# Fitting a minibinder to a Phytomonas ADF-H domain

The site on this ADF-H domain-containing protein, from an unclassified Phytomonas, mixes several kinds of chemistry. A helix exposes nonpolar side chains among basic residues and serines, while nearby loops offer backbone groups and further charges. A binder has to cover the greasy surface without burying polar groups unpaired. All structures and effects on binding here are a model's predictions, not measurements.

Target sequence: MIASGITLGNDVSKAMHDVRMKHTRYAVFSINSDGKEIVTTKVGPREATYDQFIEQINLNEPCYVAFDYEYVDGPLISKLLLILWIPDTAKPRIKMLYSSSFDAFACASQGFMRVQVNEAAGLEKSEIVKYIKSHSLLKVS

Starting binder, 77 residues: QRERSEIERIRRIERERRRRRDEIFFKIFDREYEKYKEKFKDFDPRERKKMEKAFMKFFEEQFLIFARRFHEEIFVQ

Computed backbone of the complex, before any changes:
């Protein structure tokens, strides 16, 4: 059951698809000013790096990010992430709005690993890789 | 065409009901947060931050419970 009354804007499913299909590296989403829908606010091209992405977003405000994260662990590993960025410093009502609205992505996020991050330290590459490894299908064995 | 239009109308009605439900929930959340701030305004800042995290976690859980009950009351009748 979808708990939130907020919906995905018309362009969000395409942005998610483009990340999944490796046409883009990432897409950033926010809840619009009237609080009714999630909209795409930024799209990063395939050549964008994770460091460039971090430098270009406002870490003081919550957002959702679809990111095709690549890292080397022996072979090159590619993992689709849906990051819920809710900084602890955000206003409580805004934090509640973003956390309660995350399930709006249920259908569009097939194949994405969901990652909630509340502090900037959790966005560090080593922490992201640690999260991926701890929640990977291979870990189950 | 006609079937798709009916499905879209039902989905629109459902979205509006969920939005109205959310408005009720957030009015309650705002009121309870003001009570929380007043109750703990004189506490040590570290303790206030810890208690605010617990407050937020509690309301995140209540949102799901409230959404389920509101849905059941509307669609079961």
């Amino acid at each position: 059951m979808i708990a939130s009354g907020i919906t995905l804007g018309n362009d969000v499913s395409k942005a998610m698809h483009d990340v999944r299909m490796k046409h883009t590296r990432y897409a950033v989403f926010s809840i619009n000013s009237d609080g009714k829908e999630i909209v795409t606010t930024k799209v990063g091209p395939r050549e964008a790096t994770y460091d460039q992405f971090i430098e270009q977003i406002n870490l003081n405000e919550p957002c959702y990010v679809a990111f095709d994260y690549e890292y080397v662990d022996g072979p090159l590993i590619s993992k689709l992430l849906l990051i819920l960025w809710i900084p602890d410093t955000a206003k409580p009502r805004i934090k509640m709005l973003y956390s309660s609205s995350f399930d709006a992505f249920a259908c569009a996020s097939q194949g994405f690993m969901r990652v909630q991050v509340n502090e900037a330290a959790g966005l560090e590459k080593s922490e992201i890789v640690k999260y991926i490894k701890s929640h990977s299908l291979l870990k189950v064995s | 065409q006609r079937e798709r239009s009916e499905i879209e109308r039902i989905r629109r009605i459902e979205r509006e009901r969920r939005r109205r439900r959310d408005e009720i929930f957030f009015k309650i959340f705002d009121r309870e947060y003001e009570k929380y701030k007043e109750k703990f305004k004189d506490f040590d800042p570290r303790e206030r931050k810890k208690m605010e995290k617990a407050f937020m976690k509690f309301f995140e859980e209540q949102f799901l419970i409230f959404a389920r009950r509101f849905h059941e009351e509307i669609f079961v009748q």

Initially, the binder's first helix lays F25, F26, F29 and Y33 over target P92, R93, M96 and L97. Binder R18, R19, R21 and D22 hydrogen-bond to the target's N-terminal loop, and binder D30 pairs with target R93. From the second helix, M56, E60 and F63 meet the target around M96. Substitutions always refer to the binder, and each mutant is built on the best design so far.

## 1. M56I, F58E, L64K

This mutant's predicted grip on the target is looser than before. Binder M56 originally rests against target P92, K95 and M96, while F58 and L64 have no lasting contact. The mutant cannot be placed reliably, so its contacts offer no explanation, and the starting design stays.

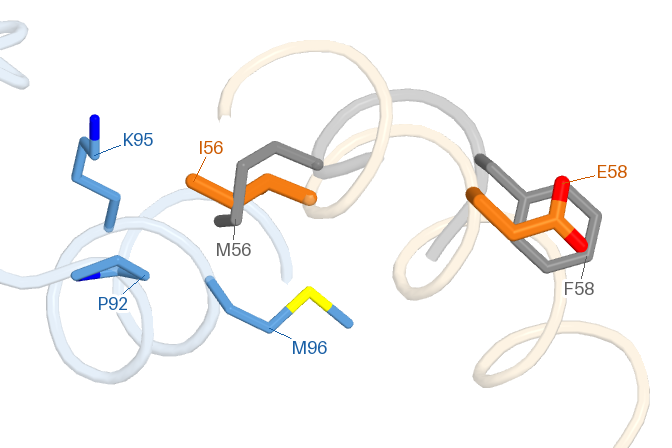
M56I and F58E near target P92, K95 and M96, with old side chains gray, new ones orange and target residues blue. In every panel, a dashed line is a polar contact in that particular model; only those that persist from model to model count as bonds in the text.

## 2. F26Y, R48Q, K53R, H71D

Swapping in these substitutions is predicted to make a stronger binder. Y26 keeps phenylalanine's contacts with target R93, M96 and L97 and adds a hydrogen bond to S100. Where K53 only grazes target D88, R53 forms salt bridges with D88 and E119, and binder K49 now reaches the same acids. Q48 stays off the interface and D71 brushes target I2.

The hydroxyl and the broad guanidinium group plausibly suit these polar edges, though neither is tested alone. All four substitutions carry forward.

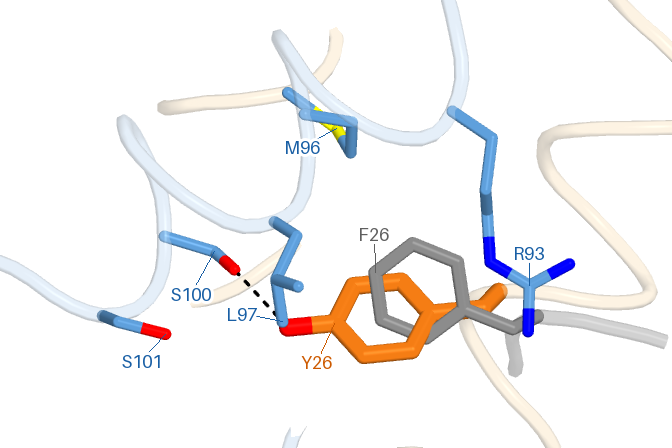
F26Y with target R93, M96, L97, S100 and S101.

## 3. R19E, Y33M

R19E with Y33M is expected to lower affinity sharply, and no dependable pose emerges. In the first helix, R19 hydrogen-bonds to target T7 and the backbone of G5 and K36, despite sharing the charge of K36. Glutamate cannot donate those bonds, and Y33M removes the ring beside target P92. Either could matter, and neither is kept.

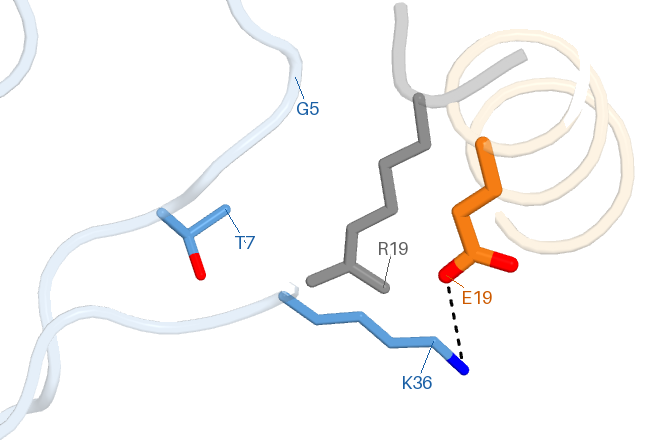
R19E with target G5, T7 and K36.

## 4. R15I, R18L, D22M, F63M

Predicted binding places this mutant below the best design so far, and it is dropped. I15, like R15, only skims target G5 and T7. L18 trades contact with target S4 for M1 and G5, and M63 adds A3 and M96 to its S100 contact.

However, M22 loses aspartate's hydrogen bond to the G5 backbone, and bonds from binder R19, R21 and Y26 also disappear. Added nonpolar contact seems a poor exchange for them.

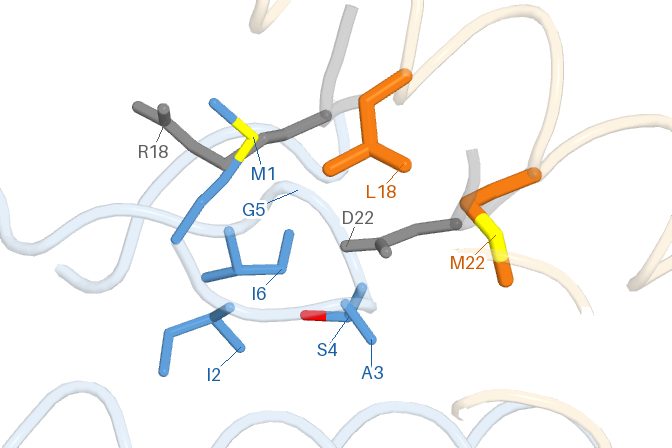
R18L and D22M along target M1 through I6.

## 5. R53H, M56Q, E60M

Carrying these second-helix substitutions, the binder is predicted to attach far less firmly, with no settled pose. Histidine is shorter than R53 and mostly neutral, so it probably cannot keep the salt bridges to target D88 and E119. Q56 puts a polar amide where methionine meets target K95 and M96, and M60 replaces the glutamate beside target S99. None is retained.

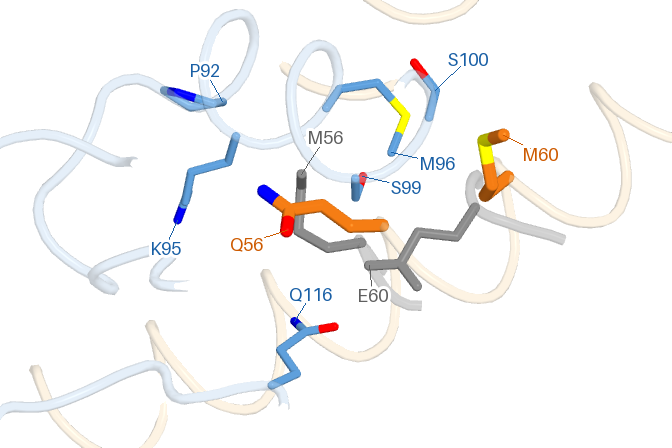
E60M and M56Q laid onto the earlier design's pose, near target K95, M96 and S99.

## 6. R19E, Y26F, M56F, F63L

The model says this set greatly weakens the interface, leaving the placement uncertain. It removes the hydrogen-bond donors of R19 and the Y26 hydroxyl that reaches target S100. It also puts a rigid ring against target K95 and M96 and takes one away beside S100. The effects cannot be separated, and mutant 2 stands.

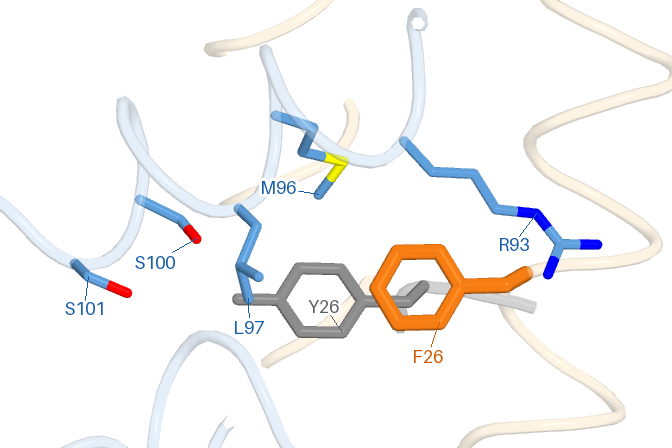
Y26F with target R93, M96, L97, S100 and S101.

## 7. R19E, R21A, Y26Q, R68E

This mutant's modelled grip is much looser, and its position is unresolved. The replaced arginines all contact the target's N-terminal region: R19 at G5 and T7, R21 at the A3 backbone and R68 at I2. Y26Q also strips a ring from target R93, M96 and L97. Disturbing both regions probably costs too much, and the set is discarded.

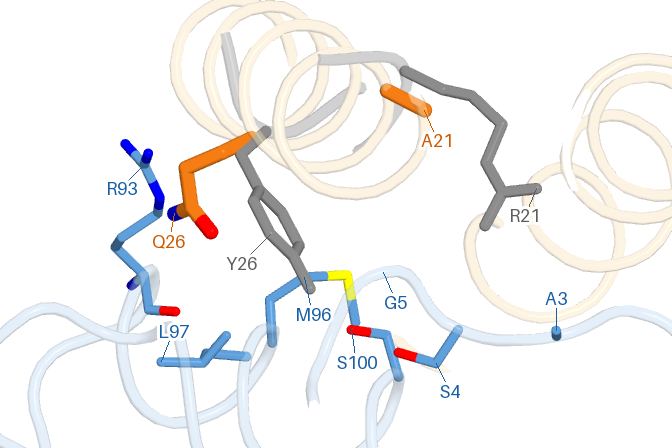
Y26Q and R21A laid onto the earlier design's pose, near target A3, S4, R93 and M96.

## 8. R15F, K49E

Swapping in R15F and K49E is predicted to leave a weaker binder. F15 lies against target G5, I6 and T7, a stretch that arginine scarcely reaches. Meanwhile, E49 loses lysine's contact with target D88 and its salt bridge to E119. Repulsion from these acids may outweigh the ring's new contacts, and the pair is not kept.

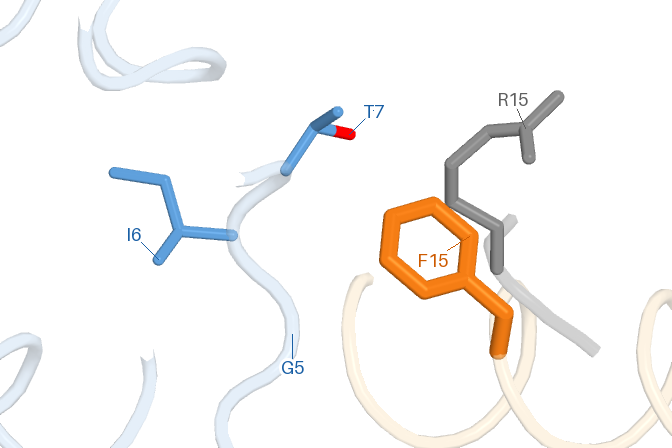
R15F with target G5, I6 and T7.

## 9. R19M, D22G, D30R

These first-helix substitutions are expected to cut affinity steeply, and no reliable complex forms in the model. M19 and G22 lack the side-chain groups that bond to the target's G5 backbone, and glycine tends to destabilize helices. D30R turns a salt bridge with target R93 into a likely repulsion. All are set aside.

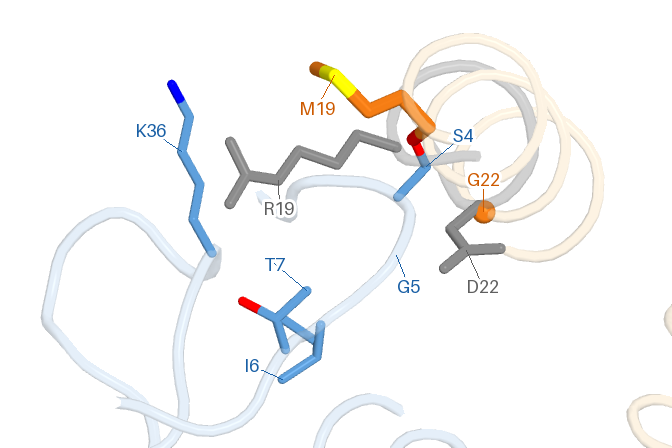
R19M and D22G with target S4 through T7 and K36.

## 10. R18H, R53W, E60K

The prediction ranks this mutant below the best design so far, which stays. W53 lies against target I86, K95 and N118 and hydrogen-bonds to D88, but gives up arginine's salt bridges. H18 has only a faint hold on target A3 and S4, where R18 sits closely. K60 turns glutamate's contact with target S99 into a backbone hydrogen bond, while binder Y26 loses its bond to S100. Lost charge pairing is one plausible cause.

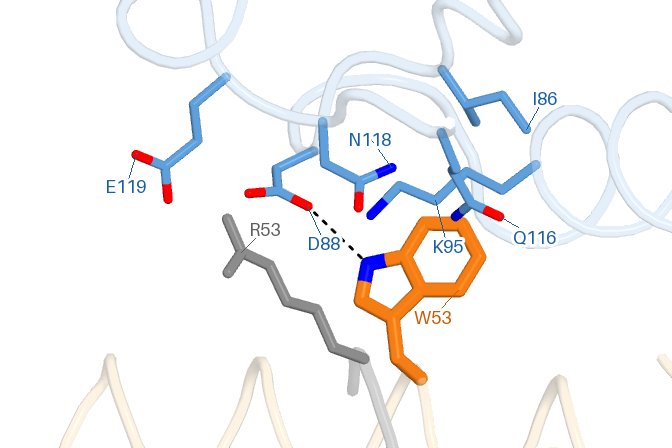
R53W with target I86, D88, K95, N118 and E119.

## 11. D22I, I74V

Carrying D22I and I74V, the binder is expected to attach less firmly. I22 touches target S4 but cannot replace aspartate's hydrogen bond to the G5 backbone, and binder R19 loses its bonds to G5 and T7. Position 74 is off the interface before and after, so D22I is the likelier cause. Aspartate may help organize the polar contacts here, and both original residues stay.

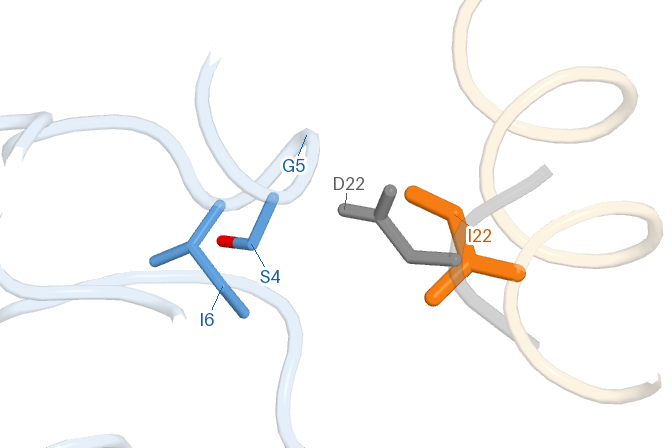
D22I with target S4, G5 and I6.

## 12. F25Y, Y26Q, F29W

The model says these substitutions severely weaken the interface, and it finds no convincing pose. F25 covers target M96, Y26 spans R93, M96 and L97, and F29 meets P92, R93 and M96. Adding a hydroxyl, removing a ring and enlarging another probably spoils a close nonpolar fit. The existing rings remain.

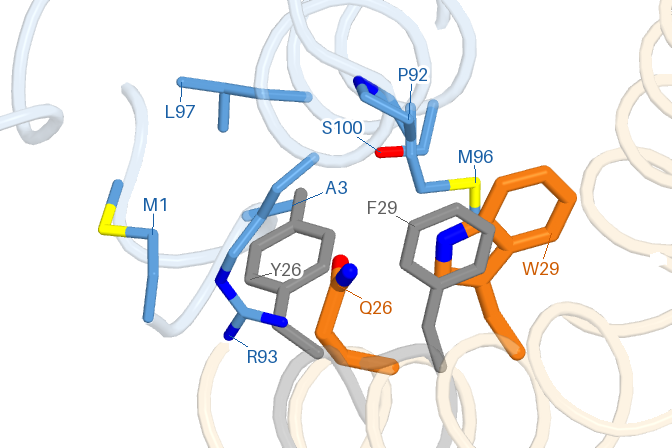
Y26Q and F29W with target P92, R93, M96, L97 and S100.

## 13. E47T, A67Q

This mutant's predicted grip is tighter than before. Position 47 has no lasting target contact with either side chain, and Q67 touches target I2 as alanine does. Elsewhere, binder K49 gains a salt bridge to target D88 and binder E60 reaches M96. The substituted residues' own contacts do not explain the gain, which may be indirect. Both substitutions carry forward.

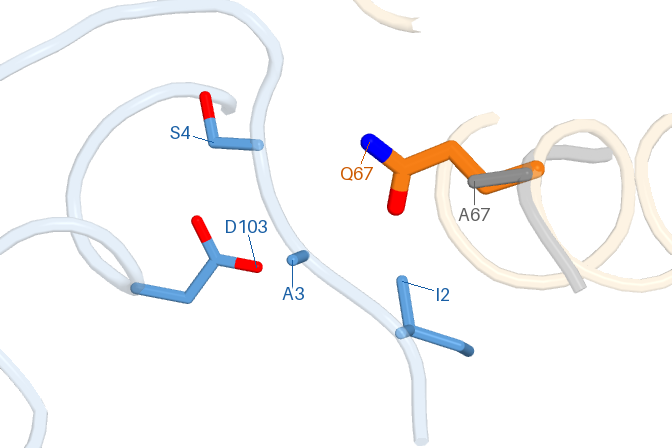
A67Q with target I2, A3, S4 and D103.

## 14. E23L, D30Y, L64A

Swapping in this set is predicted to leave a far weaker binder, with no trustworthy placement. Binder E23 and D30 both form salt bridges with target R93, and neither leucine nor tyrosine supplies their charge. L64 makes only glancing contact with target I2, so the lost acids are the more likely cause. Mutant 13 stands.

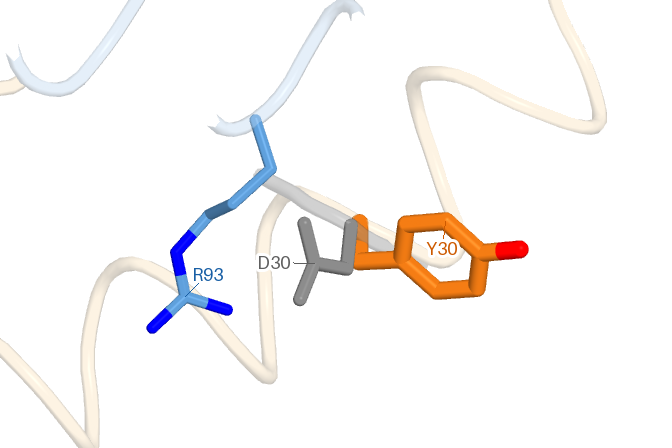
D30Y laid onto the earlier design's pose, beside target R93.

## 15. R19E, E52D, E72A

These substitutions are expected to lower affinity greatly, and are dropped. R19, by now contacting only target K36, becomes a glutamate that forms a salt bridge with it. D52 preserves glutamate's salt bridge to target K95, and position 72 stays off the interface.

Elsewhere, binder F29 loses target R93, M56 loses M96, and K49 loses its salt bridge to D88. An attractive local charge pair can evidently accompany a poorer overall fit, though the responsible substitution is unclear.

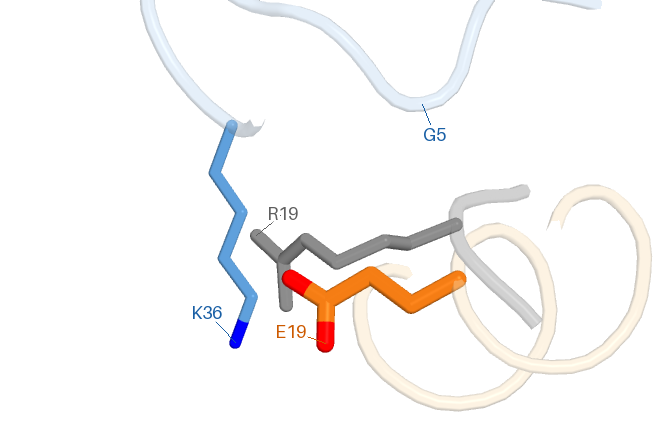
R19E with target G5 and K36.

## 16. R15Y, E23D, E52Q, F63L

Predicted binding puts this mutant far below the best design so far, with its pose in doubt. D23 shortens an acid paired with target R93, and Q52 neutralizes the one paired with K95. Y15 replaces the arginine against target T7, and L63 the ring against S100. Weakened charge pairing may contribute, and nothing is kept.

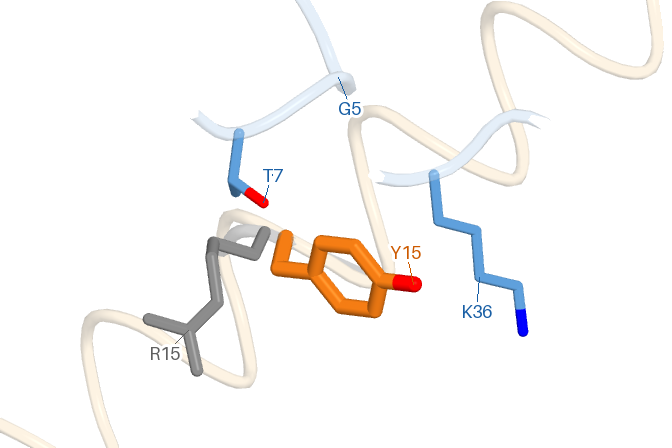
R15Y laid onto the earlier design's pose, near target G5, T7 and K36.

## 17. D22E, M56Q

Carrying D22E and M56Q, the binder is predicted to attach much less firmly and cannot be positioned with confidence. E22 keeps the charge, but its extra length may misalign the hydrogen bond to target G5. Q56 again brings an amide to the largely nonpolar surface of target M96 and the K95 chain. Neither carries forward.

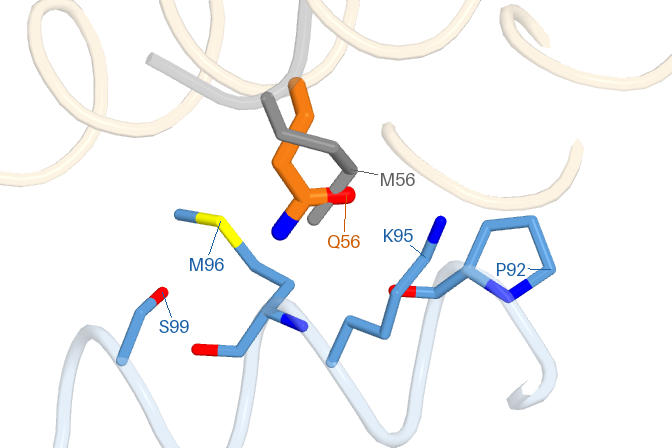
M56Q with target P92, K95, M96 and S99.

## 18. M56I, E60A, L64K

The model says this combination strengthens the interface, and it is kept. I56 retains methionine's contacts with target K95 and M96 and adds P92. A60 gives up glutamate's M96 contact and S99 hydrogen bond to sit against S99 and S100. Where L64 grazes target I2, K64 touches S100 and forms a salt bridge with D103. Binder R21 shifts its backbone bond from target A3 to S4.

M56I and L64K also appear in mutant 1, with the opposite outcome. E60A may let the helix settle closer, but the absence of F58E and the intervening substitutions could equally explain the difference.

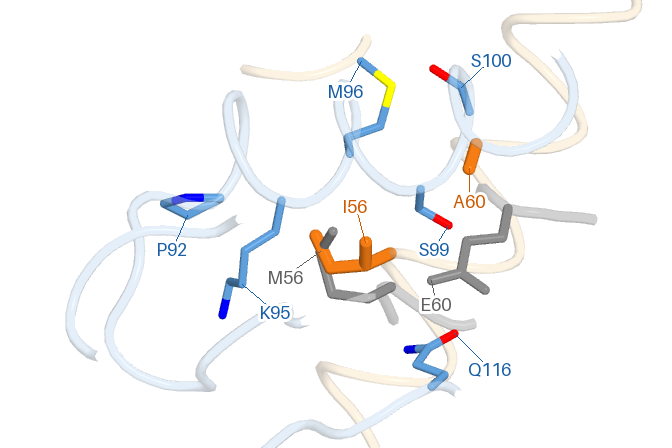
M56I and E60A with target P92, K95, M96, S99 and S100.

## What the predictions favor

Mutant 18 is the best design overall, with a confidently modelled interface and predicted binding far better than the start. It carries F26Y, E47T, R48Q, K53R, M56I, E60A, L64K, A67Q and H71D.

Final sequence: QRERSEIERIRRIERERRRRRDEIFYKIFDREYEKYKEKFKDFDPRTQKKMERAFIKFFAEQFKIFQRRFDEEIFVQ

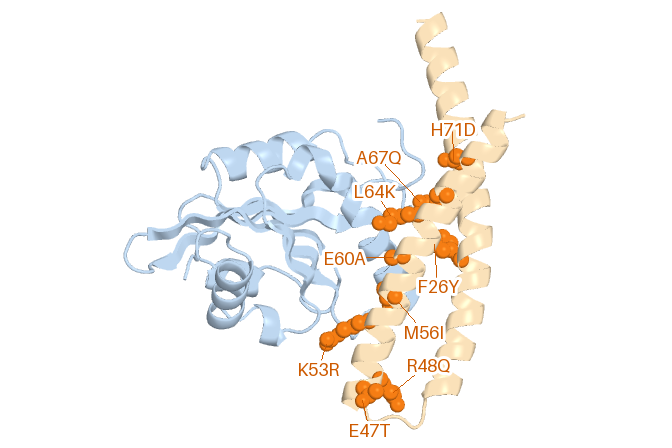
The final complex, with the target pale blue, the binder pale orange and side chains that differ from the start as orange spheres.

The predictions favor nonpolar cover for the target helix around P92 and M96, supplied by binder F25, Y26, F29, Y33, I56 and F63, with a small alanine at 60 facing target S99 and S100. Complementary charges surround this patch. Binder D30 and E52 meet target R93 and K95, binder K49 and R53 face the acidic D88 and E119 region, and binder K64 pairs with target D103. At the target's N-terminal loop, binder R21 and Q67 hydrogen-bond to the S4 backbone.

The predictions also favor keeping binder R19 and D22. Every mutant replacing either fares worse, although the final contacts do not explain why. Other changes to avoid are glutamine at 26 or 56, loss of the ring at 63, and removal or reversal of paired charges. Because substitutions always come in groups, these preferences are inferences about combinations, and added contact alone does not ensure better predicted binding.